Designing a minibinder against carbonic anhydrase-related protein

This site on carbonic anhydrase-related protein poses a problem of mixed chemistry. It is built mostly from loops, where leucine, tyrosine and proline side chains lie among acidic and basic ones, so a binder has to cover nonpolar surface while accommodating the charges beside it. All structures and outcomes described here are predictions from models, and none has been checked by experiment.

The target sequence, which may be one domain of the protein, is: MADLSFIEDTVAFPEKEEDEEEEEEGVEWGYEEGVEWGLVFPDANGEYQSPINLNSREARYDPSLLDVRLSPNYVVCRDCEVTNDGHTIQVILKSKSVLSGGPLPQGHEFELYEVRFHWGRENQRGSEHTVNFKAFPMELHLIHWNSTLFGSIDEAVGKPHGIAIIALFVQIGKEHVGLKAVTEILQDIQYKGKSKTIPCFNPNTLLPDPLLRDYWVYEGSLTIPPCSEGVTWILFRYPLTISQLQIEEFRRLRTHVKGAELVEGCDGILGDNFRPTQPLSDRVIRAAFQ

The starting design, a helical minibinder of 82 residues, is: MSIEEIKRRIKELIDEMYRAATSEEEEDFADRLANQLVEVMQDPEYDIEDIEEMIETVEGSELSEGLNELKEELLERLRELL

The two are predicted to dock like this:
């Protein structure tokens, strides 16, 4: 009921039930160049905003990140809902999968809530974070909330230690078998507001091989409105691979409700749904590797 | 060495190359190799073409003399995967 659009609900007014709900109370936002989110969403003007450019030479090795290893304990999610909300594809997970360790407060569990996707219309751009000013074609976000401190993701947003996001960069290469369950149904949810349930989704397939789990850590924000701070970002150093055919399925998605009249100058293609990088300010990026 | 042990050693050599790099060009080179290794490790039945591509990348590199021993061992490990 409330889980699908917590970000829209925390800034925009509550969504109604089902298809005929009062969606018009939400504040519309988008990725048009020059749009100032901070005019409507004040947190977007904060000091510790995301995404950022990661300068790998300026990251500081922190061996304490290895004292308790980052520990995803994910389970297969049955009947996962996949939604086109006009801004991204969301995979909502209903099974209790938890993340702990690494930079997270000792003894705390962070519950995996959803996976979101950001991609370019072309292969030279699409990620939100950049590494040494280079973008990847896509970036995935595994969004977790601190279930030790809070009772829901809505309560955790904007709170210290409230949200943890694993970012996975994606390059073009071989097909990703785990993401095939999502990419196979994207044409069924081509338009904004469409959803489909997939019978089985295993979030472990999004994690890199254990040998490839070097990561950076920094403190930032949500990268979509309301851009709330209090987010621990965990960015794996090495990208996943998807096929050109798989990313083309994302590029067939639309930003609008089926049959809607397009605004002049807008082609309605969903893509380039990444926020520009934000100043690092006085933050320090830590590395869990030398 | 088992295939898994060889892959682990390749990763270690790439990390050593990254740490020993004296320029952004050498760091970028190590990062490119690591990304190519992702292709190898994402599929338990790796393609020989991916290994050959990594070998070509390493053989075509112009590395400082301090990296020559790492380059030579890396080629040896990669050839063991052919």
């Amino acid at each position: 009921m409330a889980d699908l659009s917590f970000i829209e609900d925390t800034v925009a007014f509550p969504e109604k039930e089902e298809d005929e709900e009062e969606e018009e109370e939400g504040v519309e936002w988008g990725y048009e160049e020059g749009v100032e989110w901070g005019l409507v969403f004040p947190d977007a003007n904060g000091e510790y905003q995301s995404p950022i450019n990661l300068n790998s030479r300026e990251a500081r090795y922190d061996p304490s990140l290895l004292d308790v290893r980052l520990s995803p304990n994910y389970v297969v999610c049955r009947d996962c809902e996949v939604t086109n909300d006009g801004h991204t594809i969301q995979v909502i997970l209903k099974s209790k999968s938890v993340l702990s360790g690494g930079p997270l407060p000792q003894g705390h569990e962070f519950e995996l809530y959803e996976v979101r996707f950001h991609w370019g219309r072309e292969n030279q751009r699409g990620s939100e974070h950049t590494v040494n000013f280079k973008a990847f074609p896509m970036e995935l976000h595994l969004i977790h909330w601190n279930s030790t401190l809070f009772g829901s993701i809505d309560e955790a947003v904007g709170k210290p230690h409230g949200i943890a996001i694993i970012a996975l960069f994606v390059q073009i290469g071989k097909e990703h078998v785990g993401l095939k369950a999502v990419t196979e149904i994207l044409q069924d949810i081509q338009y904004k507001g469409k959803s489909k349930t997939i019978p089985c989704f295993n979030p472990n397939t999004l994690l890199p091989d254990p040998l490839l789990r070097d990561y950076w850590v920094y403190e930032g924000s949500l990268t979509i409105p309301p851009c709330s701070e209090g987010v621990t970002w965990i960015l794996f150093r090495y990208p996943l691979t998807i096929s050109q055919l798989q990313i083309e399925e994302f590029r067939r998605l639309r930003t609008h409700v089926k049959g809607a009249e397009l605004v002049e100058g807008c082609d309605g293609i969903l893509g380039d749904n990444f926020r520009p990088t934000q100043p690092l300010s006085d933050r320090v990026i830590r590395a869990a590797f030398q | 060495m088992s295939i898994e042990e060889i892959k682990r050693r390749i990763k270690e050599l790439i990390d050593e190359m990254y740490r020993a790099a004296t320029s952004e060009e050498e760091e970028d080179f190590a990062d490119r190799l690591a990304n190519q290794l992702v292709e190898v490790m994402q599929d338990p039945e790796y393609d020989i073409e991916d290994i050959e591509e990594m070998i070509e990348t390493v053989e075509g590199s112009e590395l400082s003399e301090g990296l020559n021993e790492l380059k030579e061992e890396l080629l040896e490990r990669l050839r063991e995967l052919l």

On the binder's first helix, K11 and D15 form salt bridges with target D214 and R237. On the second, A34, V38 and M41 cover a patch that includes target L211, L212, Y238 and P239, while further along the chain D47 and D50 pair with target K174. Each variant is made from, and compared with, the working design, meaning the best one so far. Swaps always name binder residues.

The first variant, E39Y, replaces a second-helix glutamate that hydrogen-bonds to the backbone of target K174. The swap is predicted to be tolerated, with no real gain, and is not kept. The tyrosine bonds instead to the backbone of target I172 and rests against G173 and T241, while binder D28 gains a salt bridge to target K134. The new contacts may simply offset the lost one.

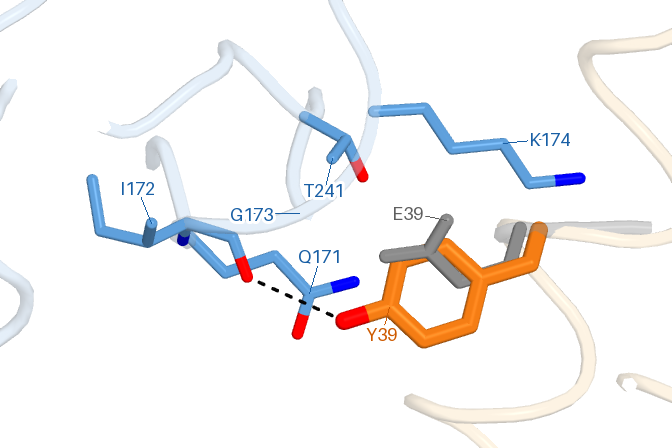
E39Y is shown with the old side chain in gray, the new one in orange, and target Q171, I172, G173, K174 and T241 in blue. Throughout, dashed lines are the polar contacts of just the one model drawn; a bond that most other predictions lack is treated as absent in the text.

Y18T replaces a first-helix tyrosine that hydrogen-bonds to target S56. It is predicted to be advantageous and becomes the working design. The threonine has no lasting contact with the target, and binder A34 loses its contact with target Y238, so the contacts do not explain the gain.

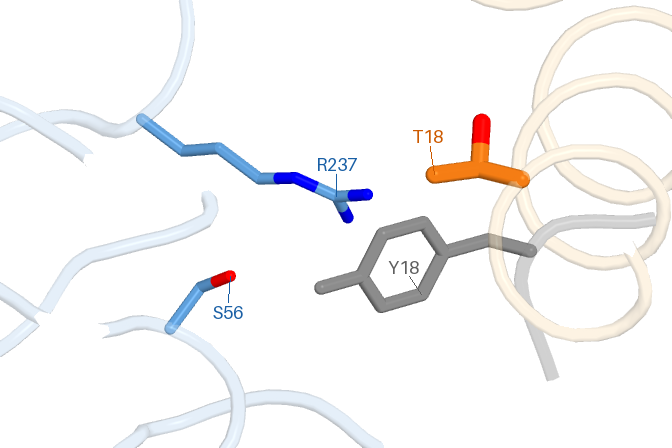
Y18T is shown with target S56 and R237.

E4W/D15E alters the first helix, where E4 grazes target L211 and D15 pairs with target R237, hydrogen-bonds to Y238 and lies near the like-charged D214. This variant is expected to be a weaker binder and is set aside. W4 lies against target L211, E15 keeps the aspartate's partners, and binder K11 gains contacts with target L211 and L212, but binder Q42 loses a hydrogen bond to target T241. Added contact evidently need not help, although neither swap can be blamed individually.

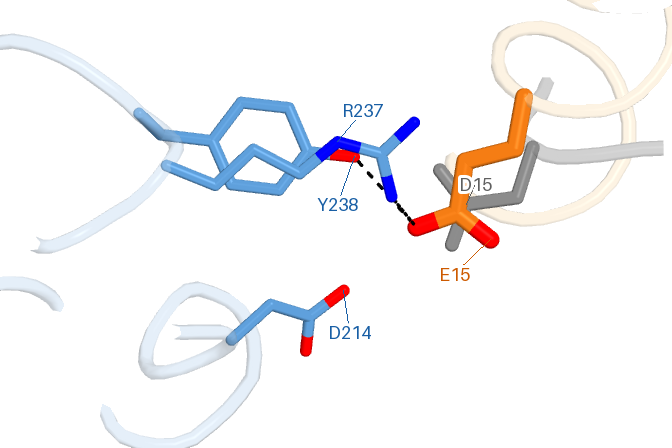
D15E is shown with target D214, R237 and Y238.

N35H/E39Y changes second-helix residues that now rest against target Q171 and K174, respectively. The pair is predicted to leave binding about the same, and the working design stands. H35 only brushes target Q171, while Y39 meets K174 and T241. Binder K11 gains contact with target L212, but binder Q42 loses its hydrogen bonding to target T241, so gains and losses plausibly cancel.

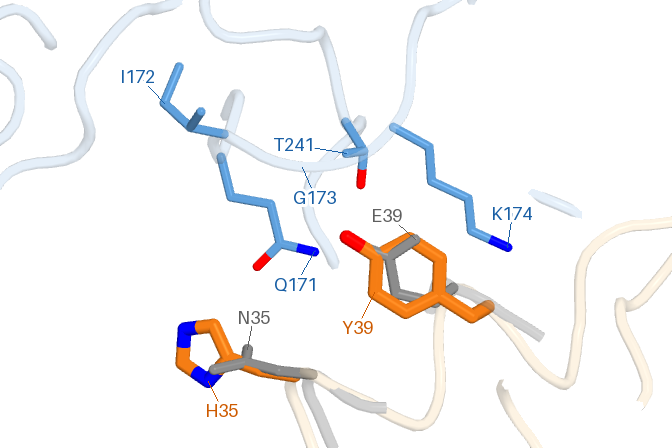
N35H and E39Y are shown with target Q171, I172, G173, K174 and T241.

N35F/V58A replaces the same asparagine beside target Q171, along with a third-helix valine that has no persistent target contact. The combination is predicted to improve binding, and both swaps are carried forward. F35 spreads across target Q171, I172, G173 and T241, binder K11 gains contact with target L212, and A58 stays out of the interface. The ring's broader coverage is a likely explanation, but an effect of A58 on the binder's own fold cannot be excluded.

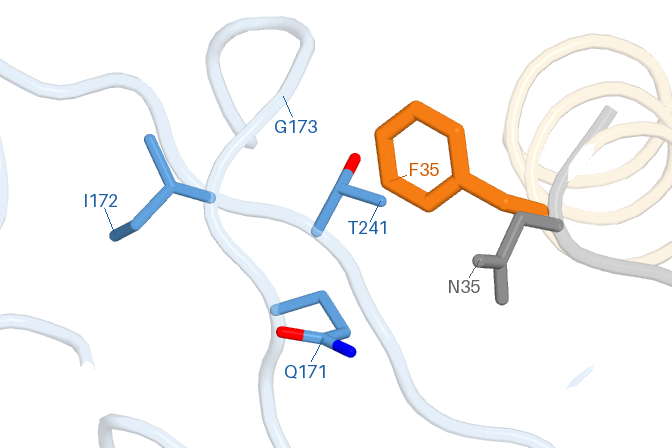
N35F is shown with target Q171, I172, G173 and T241.

V38K puts lysine in place of a second-helix valine seated against target Y238 and P239. It is predicted to be severely damaging and is dropped. No reliable bound arrangement emerges, so there are no new contacts to interpret. A long, charged side chain probably fits poorly here and would have to shed water against a largely nonpolar surface.

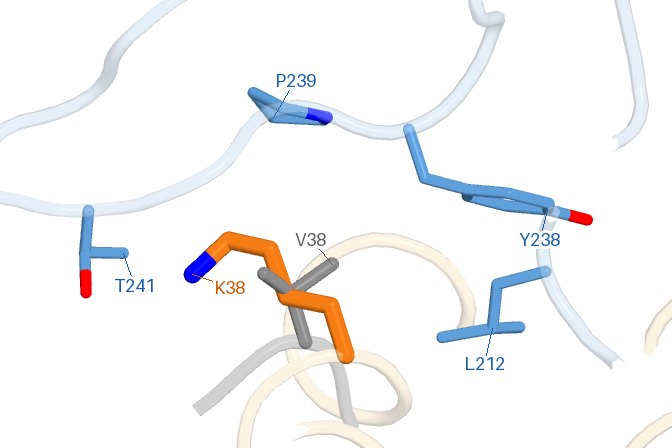
V38K is shown with target L212, Y238, P239 and T241.

T18Y restores the original first-helix tyrosine where threonine has no regular target partner. The variant is expected to be a stronger binder and becomes the working design. Y18 lightly touches target R57 and N132, binder E27 regains its salt bridge with target R57, and binder F35 loses contact with target I172 and G173. The salt bridge may contribute, but the opposite swap was also favored before N35F/V58A, so any preference at position 18 seems to depend on the rest of the design.

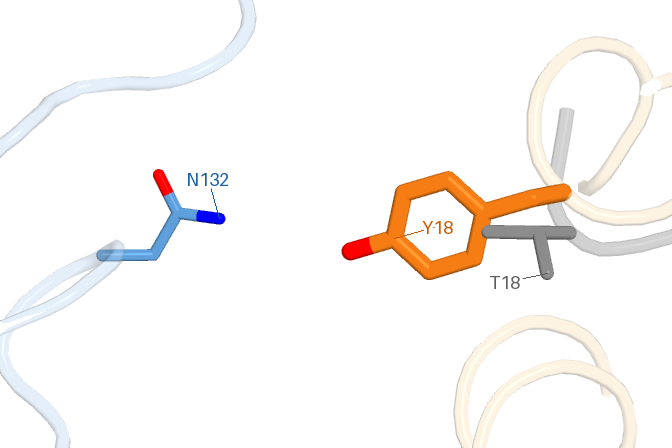
T18Y is shown with target N132.

V38E/E39M changes neighbors on the second helix: the valine on target Y238 and P239, and the glutamate that lies against target K174 and bonds to its backbone. The pair is predicted to impair binding greatly and is not kept. The binder can no longer be placed with confidence. The methionine's share is unknown, but together with V38K this suggests that position 38 suits neither sign of charge.

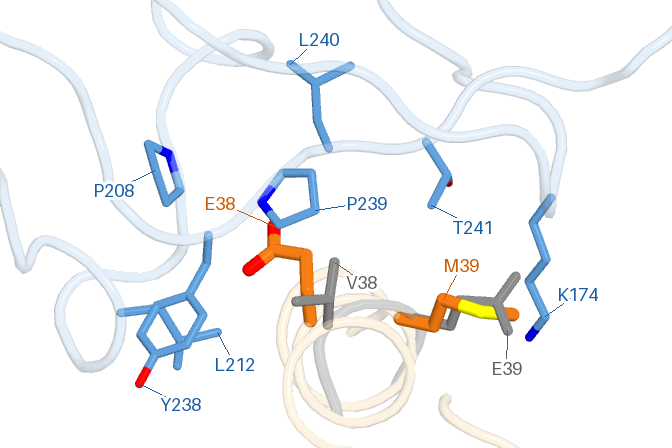
V38E and E39M are shown with target K174, P208, L212, Y238, P239, L240 and T241.

D15Y/F35N replaces the first-helix aspartate that engages target R237 and Y238, and the second-helix ring lying on target Q171 and T241. This variant is expected to be a much weaker binder and is discarded. Its bound position is uncertain. Earlier designs dock with N35, which casts suspicion on exchanging the salt bridge at position 15 for a bulky ring, though both swaps may contribute.

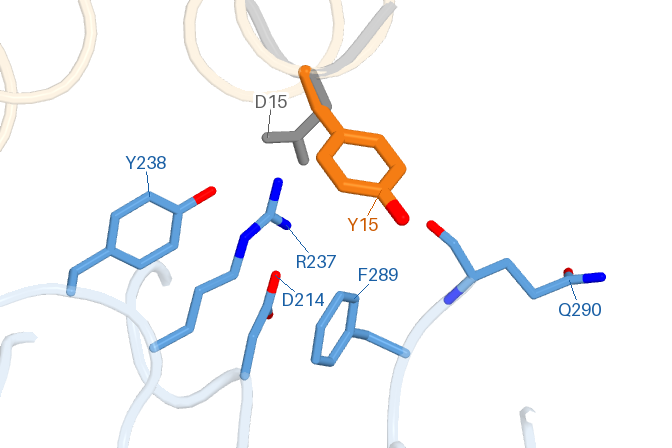
D15Y, overlaid on the earlier design's pose, is shown with target D214, R237, Y238, F289 and Q290.

K11G/E39K replaces the first-helix lysine that pairs with target D214 and leans on Y238, and reverses the charge of the glutamate beside target K174. The combination is predicted to be strongly damaging and is rejected. No dependable complex is modelled. Glycine removes the salt bridge and tends to loosen helices, while K39 could repel target K174, and either effect might account for the result.

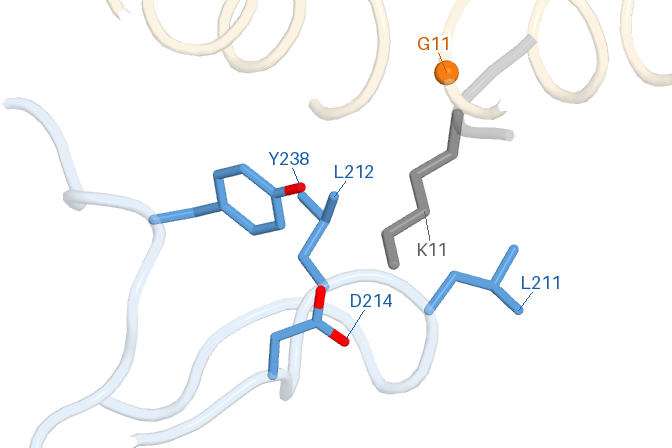
K11G is shown with target L211, L212, D214 and Y238.

E26D shortens a second-helix glutamate that makes no sustained contact with the target. It is predicted to be tolerated, and the working design is unchanged. D26 likewise has no target partner, which probably explains the neutral result, although the salt bridge between binder E27 and target R57 disappears.

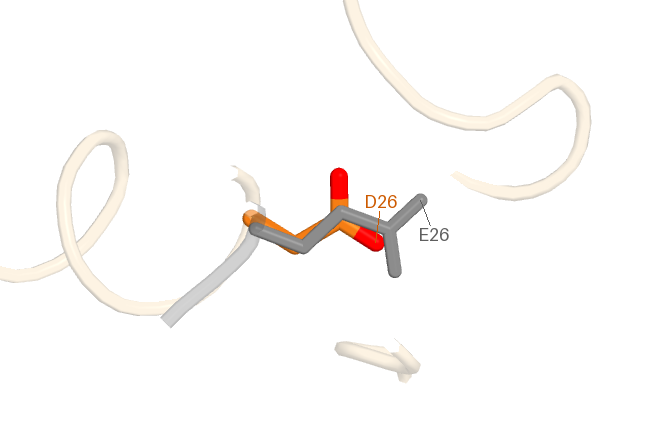
E26D is shown with no target residue close enough to draw.

K7D reverses the charge of a first-helix lysine that just reaches target L211. The swap is predicted to impair binding and is left behind. D7 touches that leucine just as lightly, while binder V38 loses contact with target P239. A small shift in the binder's seating or a less favorable charge balance could be responsible, but the local contact gives no explanation.

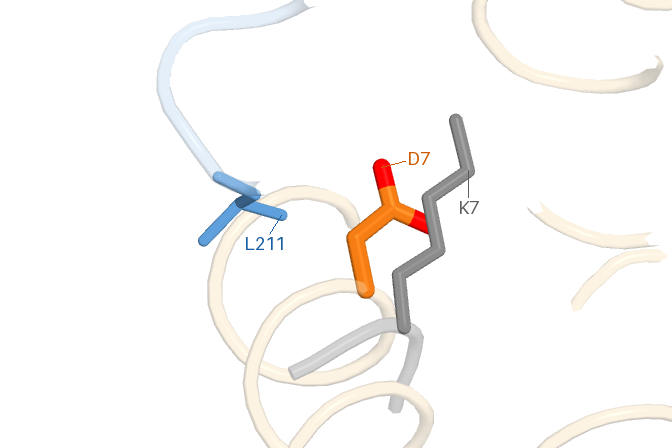
K7D is shown with target L211.

Y18D/E27D changes the first-helix tyrosine that skims target R57 and N132, and the second-helix glutamate paired with R57. The result is expected to be a far weaker binder and is not adopted. No trustworthy docking is found. The shorter D27 may fail to reach the arginine, and D18 puts charge where a ring was, but because an earlier working design lacks both the ring and the salt bridge, their loss alone is an incomplete explanation.

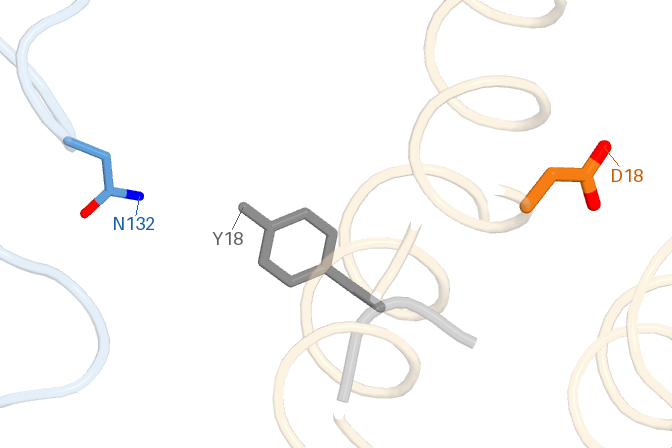
Y18D, overlaid on the earlier design's pose, is shown with target N132.

E39I/M41V places branched nonpolar residues on the second helix, where E39 contacts target K174 and bonds to its backbone, and M41 covers target D209, L211 and L212. The pair is predicted to be advantageous and joins the working design. I39 lies against target K174 without the hydrogen bond, and V41 retains D209 and L212. Binder K11 now reaches target L211, binder F35 reaches target P239, and binder Y18 gains a backbone hydrogen bond with target R57, while binder Q42 loses its bond to the backbone of target T241. The more compact side chains may let the helices settle better, though the credit belongs to the pair.

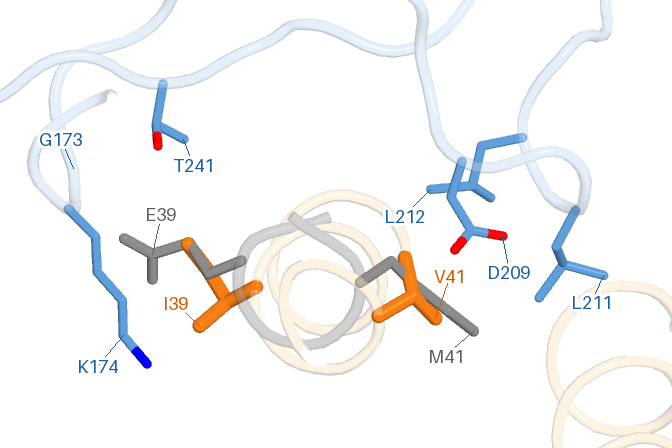
E39I and M41V are shown with target G173, K174, D209, L211, L212 and T241.

R19P/D28K replaces a first-helix arginine that rests on target Q290 and bonds to its backbone, and a second-helix aspartate paired with target K134. It is predicted to impair binding severely and is not retained. Neither new residue holds a target contact, and binder Y18 loses its hydrogen bonds to target R57 and N132. Proline probably distorts the helix, and K28 may repel target K134, but the effects cannot be separated.

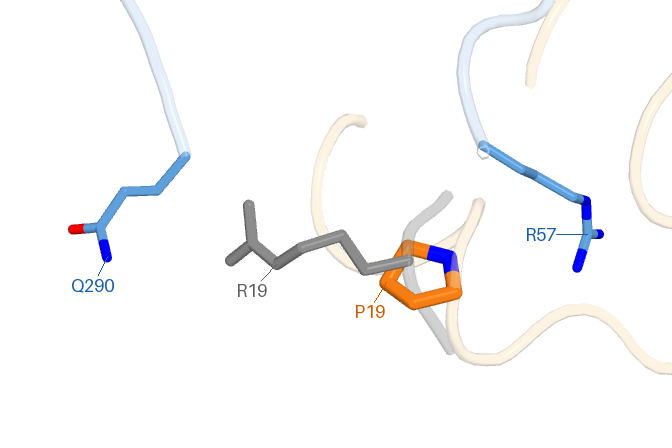
R19P is shown with target R57 and Q290.

The best design overall carries N35F/E39I/M41V/V58A. It is expected to be a much stronger binder than the starting design, and its interface is modelled with confidence.

Its sequence is: MSIEEIKRRIKELIDEMYRAATSEEEEDFADRLAFQLVIVVQDPEYDIEDIEEMIETAEGSELSEGLNELKEELLERLRELL

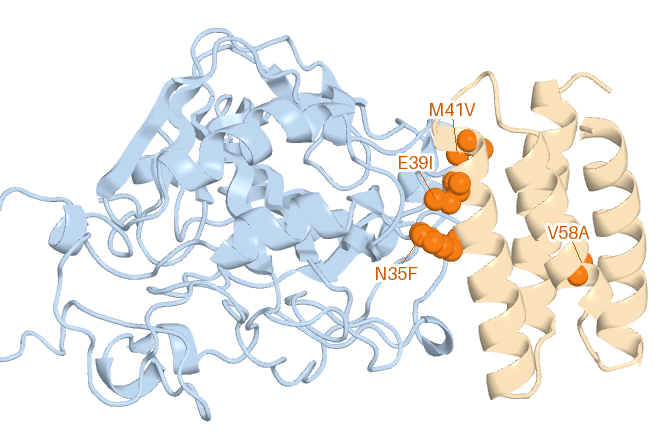
The final complex is shown with the target in pale blue, the binder in pale orange, and side chains that differ from the start as orange spheres.

For this target, the predictions favor a nonpolar face on the binder's second helix. It has a small hydrophobic residue at position 38 against target L212 and Y238, a phenylalanine at 35 over target Q171, P239 and T241, and branched residues at 39 and 41, although the swaps at 35, 39 and 41 show gains only in pairs. Around this face, the favored design matches charges: binder K11 with target D214, D15 with target R237, E27 with target R57, D28 with target K134, and D47 and D50 with target K174. Position 39 also accepts glutamate or tyrosine, position 26 accepts either acid, and tyrosine at 18 is favored only in context. The predictions argue most directly against charge at 38 and aspartate at 7. Less directly, from paired swaps, they discourage glycine or proline in the first helix and the removal or reversal of the charges at 11, 15 and 28.